The target was a head protein with this sequence: MSFGGKLNSAENTTIPGEGWPDLSTDEFRQLRRIPHTFDNEAMAAAITIAAFNIQEKLARLLVEGSAPSLSFAKITLYKRAVYGRAHSELLPEFATQDRRKEGENVALDEPQQAARFLAQSNRDVSQLMGFSANGIDTI

Its binding site combined a loop near the N-terminus with a helical surface bearing both hydrophobic and acidic side chains. The binder was a nanobody (VHH), and the series of variants began from this sequence: QLQLVESGGGLVQAGGSLRLSCTASGSDIFMGWFRQGPGKEREFVAYILGKSGRTYYADSVKGRFTISRDNAKNTLYLQMNSLKSEDTAVYYCAALQITDKVFRLVWGKGTRVTVSS

All structures and binding outcomes here were computed, with no affinity measurements behind them. Residues are numbered sequentially along each chain, not by an antibody scheme. Each design was built on and compared with the current lead, initially the starting nanobody, and mutations always refer to the binder.

I'd call Y47N with F103L neutral for predicted binding, so the starting nanobody stayed in place. Binder Asn47 kept the tyrosine's contact with target Ile49 but not with Ala45. Binder Leu103 lost target Ala44 while retaining the Thr13 contact and the backbone hydrogen bond to Thr14. Elsewhere, binder Leu96 left target Thr48, and a new salt bridge from binder Glu41 to target Arg60 may have offset the losses.

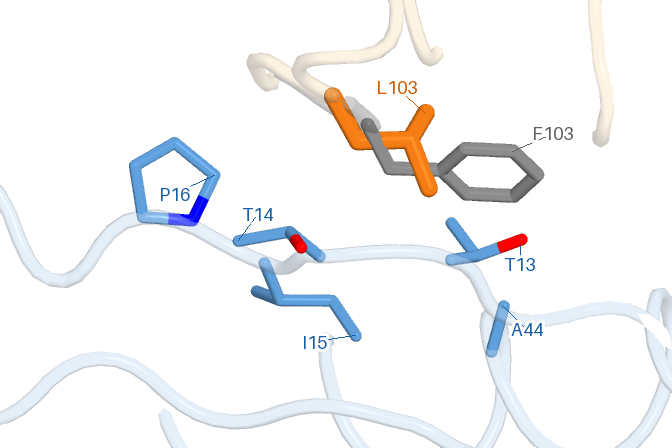
F103L is shown with the old side chain gray, the new one orange, and target residues including Thr13, Thr14 and Ala44 blue. Dashes in these pictures mark polar contacts in a single prediction; the text goes by what most predictions agree on, which may be fewer bonds.

What F30Y with R104Y produced was weaker predicted binding. Binder Phe30 had rested against target Glu41, and binder Arg104 had formed a salt bridge with target Glu18. Neither tyrosine could be placed reliably, so losing the charge pair was only a plausible explanation.

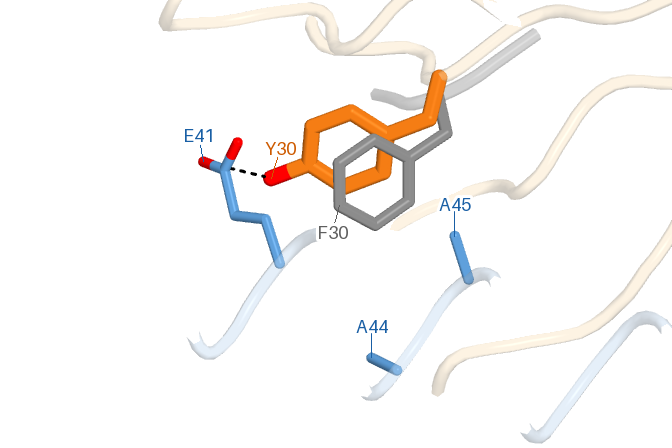
F30Y is shown with target Glu41, Ala44 and Ala45.

F30M, when placed in the current lead, shifted predicted binding favorably and was carried forward. Where the phenylalanine had leaned on target Glu41, the methionine reached Ala45 and Ile49. A flexible, nonpolar side chain probably suited this hydrophobic stretch of helix.

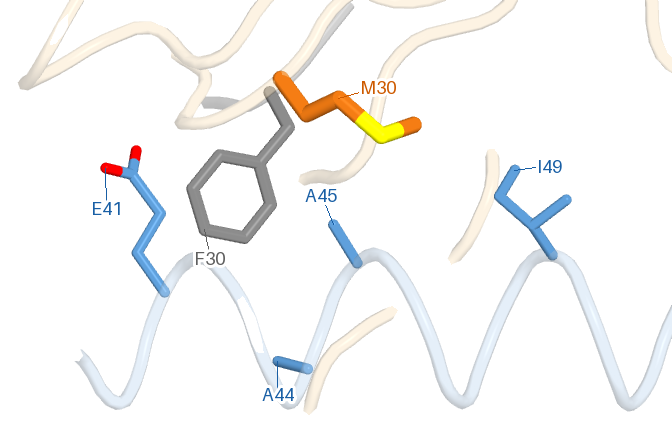
F30M is shown with target Glu41, Ala44, Ala45 and Ile49.

Against the current lead, the I29Y design tied on predicted affinity and was not kept. The tyrosine only grazed target Glu41, which the isoleucine had packed against, and binder Met30 lost target Ile49. Neither change appeared to cost much.

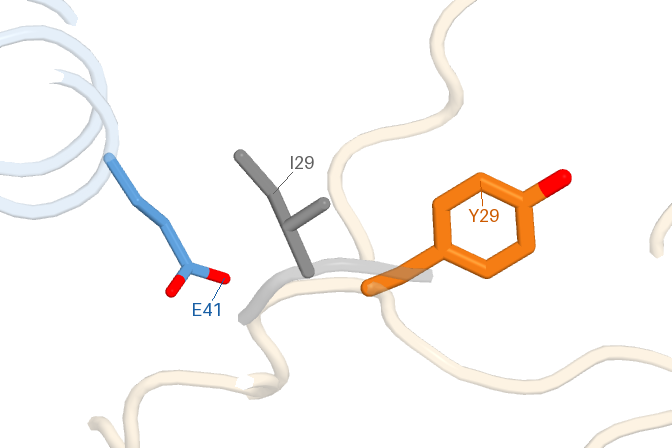
I29Y is shown with target Glu41.

I'd call L96V with K101T a probable loser for predicted binding. The shorter valine gave up the leucine's contacts with target Ala45 and Thr48, and binder Met30 slipped off target Ile49. Binder Thr101 preserved the backbone bond to target Thr14. Lost packing may have mattered, but its effect could not be separated from removing the lysine.

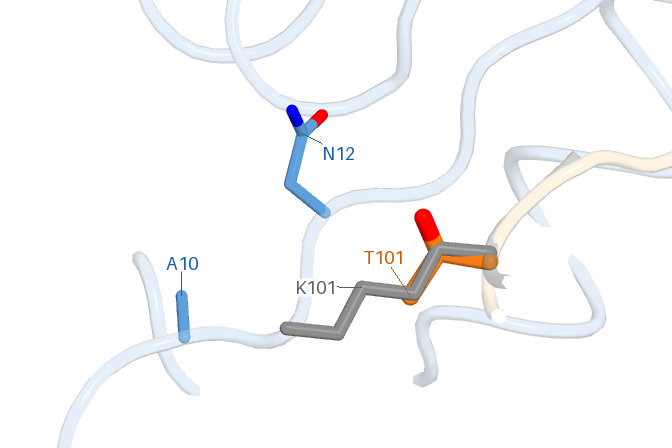
K101T is shown with target Ala10 and Asn12.

What R54S produced was essentially unaltered binding in the prediction, so the arginine stayed. It had lain against target Glu93 and formed a salt bridge with it, whereas serine offered a hydrogen bond. A small polar partner apparently served that carboxylate about as well.

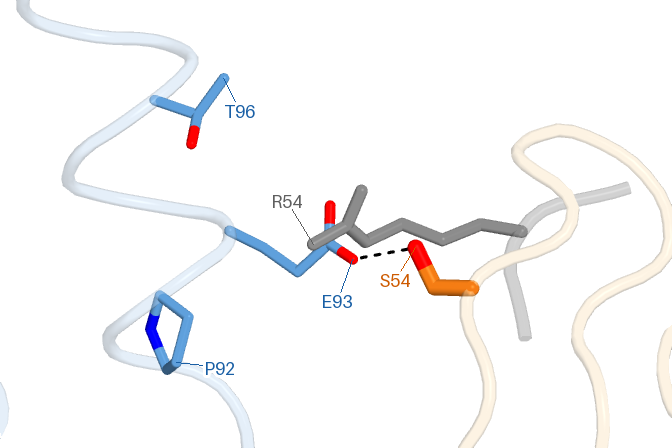
R54S is shown with target Pro92, Glu93 and Thr96.

L96T and I98V, when placed in the current lead, improved predicted binding, and both were carried forward. Binder Thr96 lost the leucine's packing against target Ala45 and Thr48, neither residue at position 98 touched the target consistently, and binder Ile29 left target Glu41. The contacts did not explain the gain.

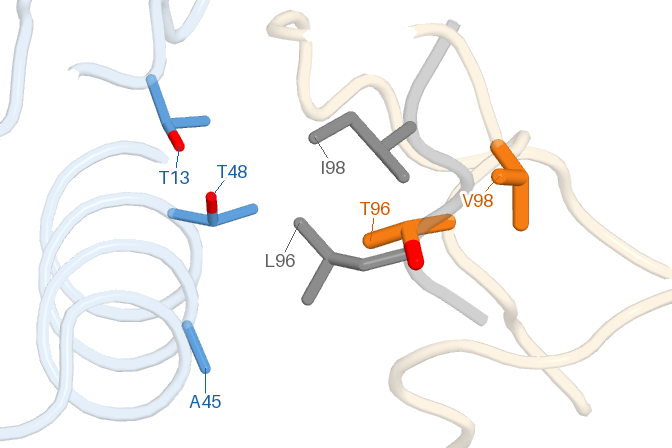
L96T and I98V are shown with target Thr13, Ala45 and Thr48.

Against the current lead, the design with L49M and Y56K lost heavily on predicted affinity. Binder Met49 kept the leucine's contact with target Glu41 but not with Ala42, and the backbones of binder Gly50 and Lys51 stopped hydrogen bonding to that glutamate. Binder Lys56 traded the tyrosine's packing and hydrogen bond with target Glu93 for a salt bridge to Glu89. Either disturbance could have been responsible.

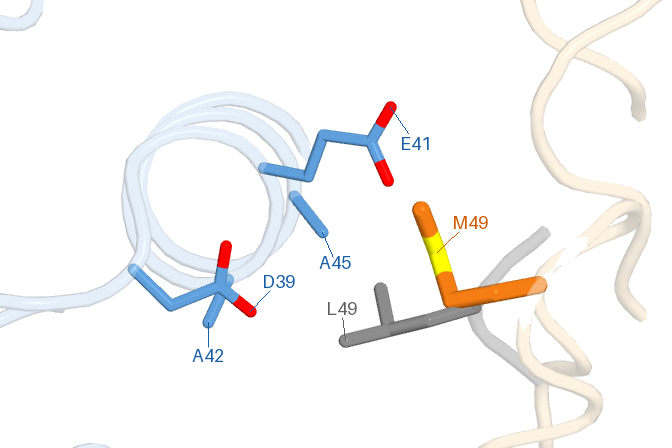
L49M is shown with target Asp39, Glu41, Ala42 and Ala45.

I'd call L49I with S52G a loser by a wide margin for predicted binding. Binder Ile49 lay against target Ala42 and Ala45 instead of Glu41 and Ala42. Target Glu41 also lost its faint contact with binder Ser52, its packing with Lys51, and its backbone bonds from Gly50 and Lys51. Branching nearer the backbone, or glycine's flexibility, may have reshaped this binder loop.

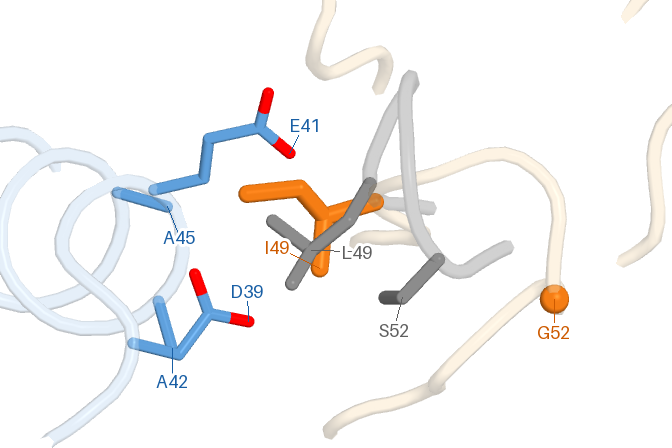
L49I and S52G are shown with target Asp39, Glu41, Ala42 and Ala45.

What Y47F with V102Q produced was much weaker predicted binding. Binder Phe47 held target Ala45 but lost Ile49, the reverse of the earlier asparagine. Binder Gln102 still met target Pro16, although a polar amide probably suited that ring less well than valine had. Neither mutation was tested alone.

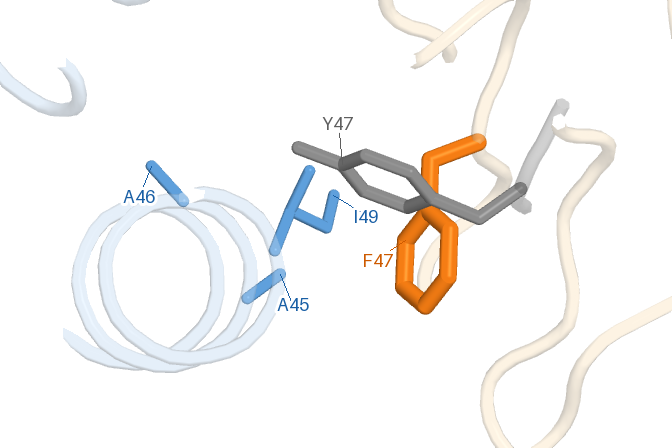
Y47F is shown with target Ala45, Ala46 and Ile49.

I29R and K101S, when placed in the current lead, left predicted binding about where it was and were not kept. Binder Arg29 brushed target Glu41, where the isoleucine had made no stable contact. Binder Ser101 retained the bond to target Thr14, which used only main-chain atoms.

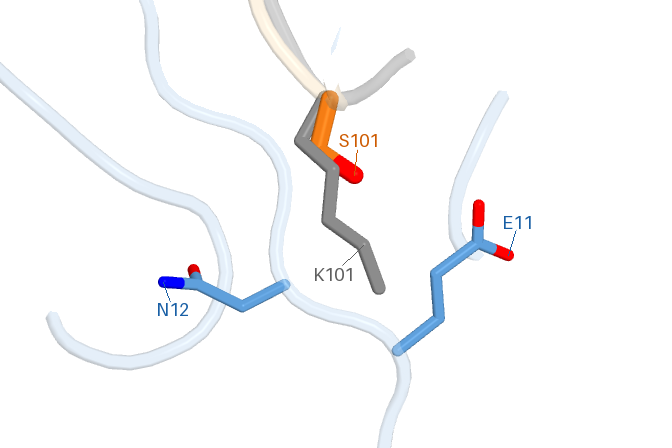
K101S is shown with target Glu11 and Asn12.

Against the current lead, the design with I29K and F103I tied on predicted affinity and was set aside. Binder Lys29 scarcely reached target Glu41. Binder Ile103 exchanged target Ala45 for Ile15 while keeping Thr13, Ala44 and the Thr14 backbone bond, apparently an even hydrophobic trade.

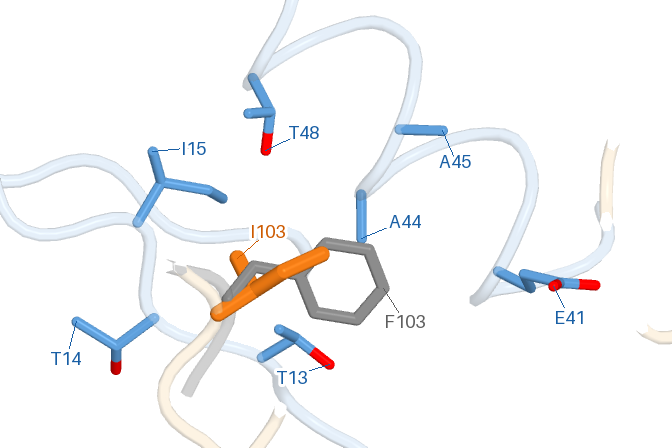
F103I is shown with target Thr13, Thr14, Ile15, Ala44 and Ala45.

I'd call K51A with K101Y a heavy loser for predicted binding. Both positions kept their backbone bonds, to target Glu41 and Thr14 respectively. Binder Ala51 lost the lysine's packing against that glutamate, while binder Ile29 regained contact with it. Removing two positive charges near an acidic surface might have hurt, but the contacts did not explain so large a drop.

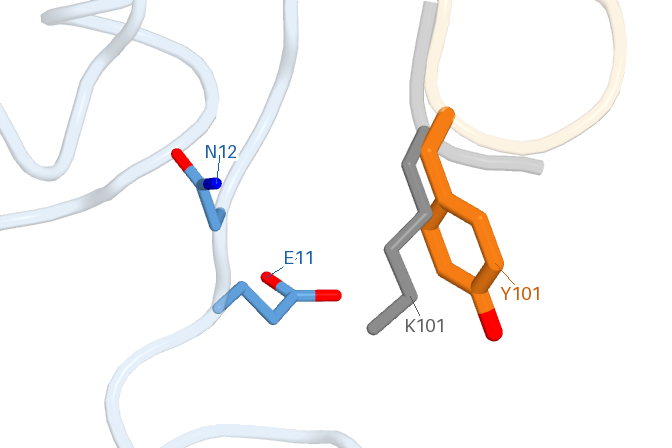
K101Y is shown with target Glu11 and Asn12.

What G50K with F103A produced was tighter predicted binding, and this design became the current lead. Binder Ala103 shed the ring's contacts with target Thr13, Ala44 and Ala45 but kept the Thr14 backbone bond. Binder Lys50 made no lasting contact, target Glu41 lost its links to binder positions 49 to 51, and binder Tyr47 left target Ala45.

In exchange, binder Thr96 hydrogen bonded to target Thr48, while binder Leu105 and Ile29 met target Phe52 and Glu41 respectively. The nanobody may have settled into a better fit, although neither mutation could be credited alone.

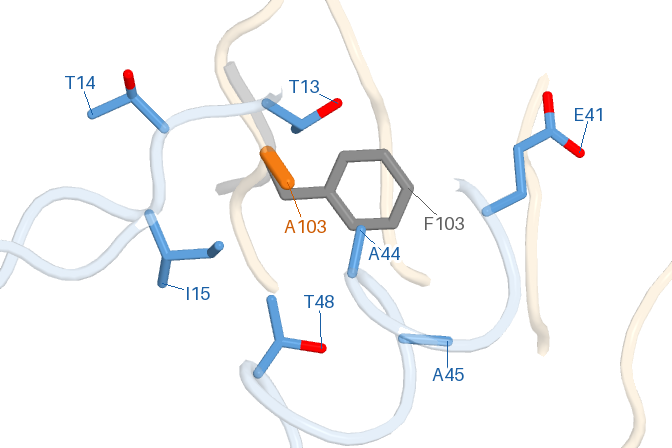
F103A is shown with target Thr13, Thr14, Ala44, Ala45 and Thr48.

R54K and A103R, when placed in the current lead, shifted predicted binding sharply for the worse. Binder Lys54 kept the salt bridge to target Glu93 without the packing, and binder Arg103 added target Thr13 and Ala44 to its backbone bond. Binder Glu41 moved from target Glu56 to pair with Lys57, and binder Tyr47 regained target Ala45. Against these gains, binder Thr96 and Ile29 lost target Thr48 and Glu41, suggesting that the previous fit had been disturbed.

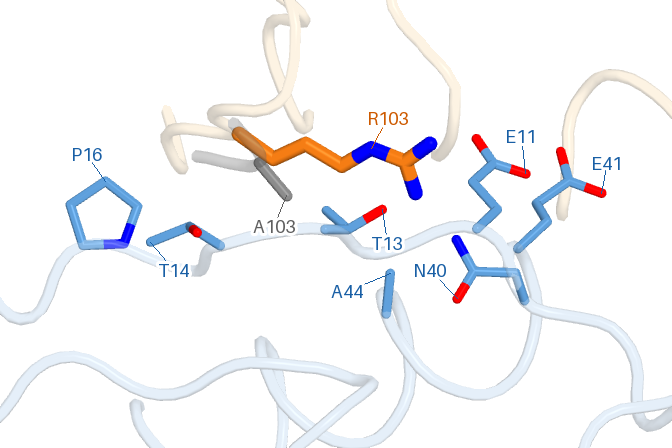
A103R is shown with target Thr13, Thr14, Glu41 and Ala44.

Against the current lead, the design with Y56W and L105Y lost badly on predicted affinity. Binder Trp56 only skimmed target Glu89, where the tyrosine had packed, and lacked its hydrogen bond to Glu93. Binder Tyr105 left target Phe52 for Ile15 and Thr48, perhaps displacing binder Thr96, whose hydrogen bond disappeared. A new contact between binder Val98 and target Thr13 evidently did not compensate.

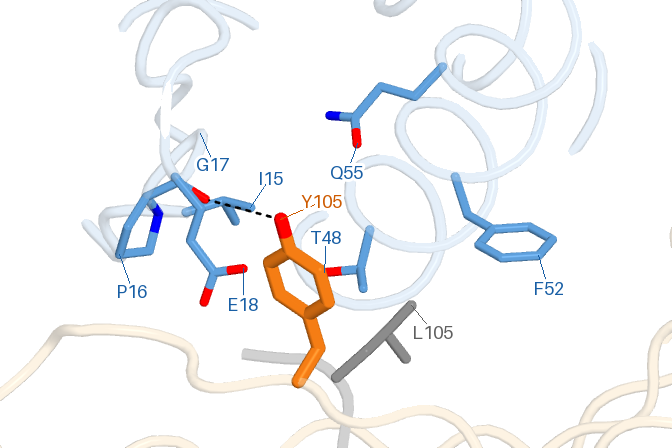
L105Y is shown with target Ile15, Thr48 and Phe52.

The best design overall carried F30M, G50K, L96T, I98V and F103A, and was predicted to bind far better than the start, with a confidently modelled interface. Its sequence was: QLQLVESGGGLVQAGGSLRLSCTASGSDIMMGWFRQGPGKEREFVAYILKKSGRTYYADSVKGRFTISRDNAKNTLYLQMNSLKSEDTAVYYCAATQVTDKVARLVWGKGTRVTVSS

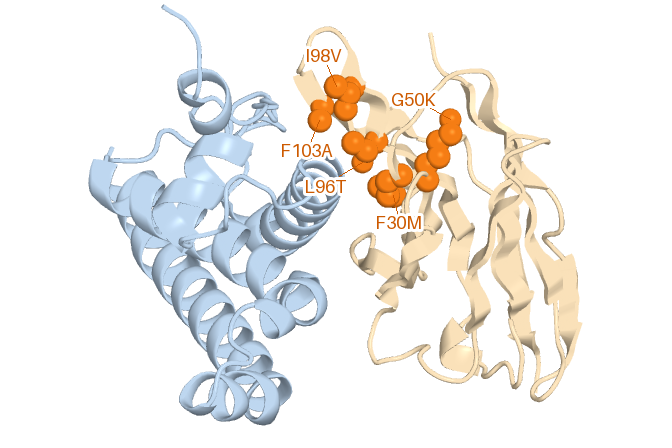
The whole final complex is shown with the target pale blue, the binder pale orange, and the side chains that differ from the start as orange spheres.

Taken together, the predictions favored a hydrophobic surface over target Ala45, Ile49 and Phe52, supplied by binder Met30, Phe34, Phe44, Tyr47, Leu105 and Trp107. Flexible methionine at position 30 was the only improvement traced to a single mutation. Alongside, binder Leu49 covered target Ala42, and the small, polar Thr96 bonded to target Thr48.

At the target's loop, the favored binder paired its backbone at positions 101 and 103 with target Thr14. Alanine sufficed at 103, lysine or serine served at 101, and nonpolar Val102 lay against target Pro16. The acidic residues had polar partners, with binder Arg104 at target Glu18, and binder Tyr56 plus arginine or serine at 54 at target Glu93. Varying binder position 29 brought no evident gain.

The predictions disfavored designs that replaced binder Leu49, Lys51, Tyr56, Val102, Arg104 or Leu105, or put arginine at 103, though each warning came from paired mutations. Designs with seemingly conservative swaps could fare very poorly, and extra salt bridges or larger side chains did not guarantee tighter predicted binding.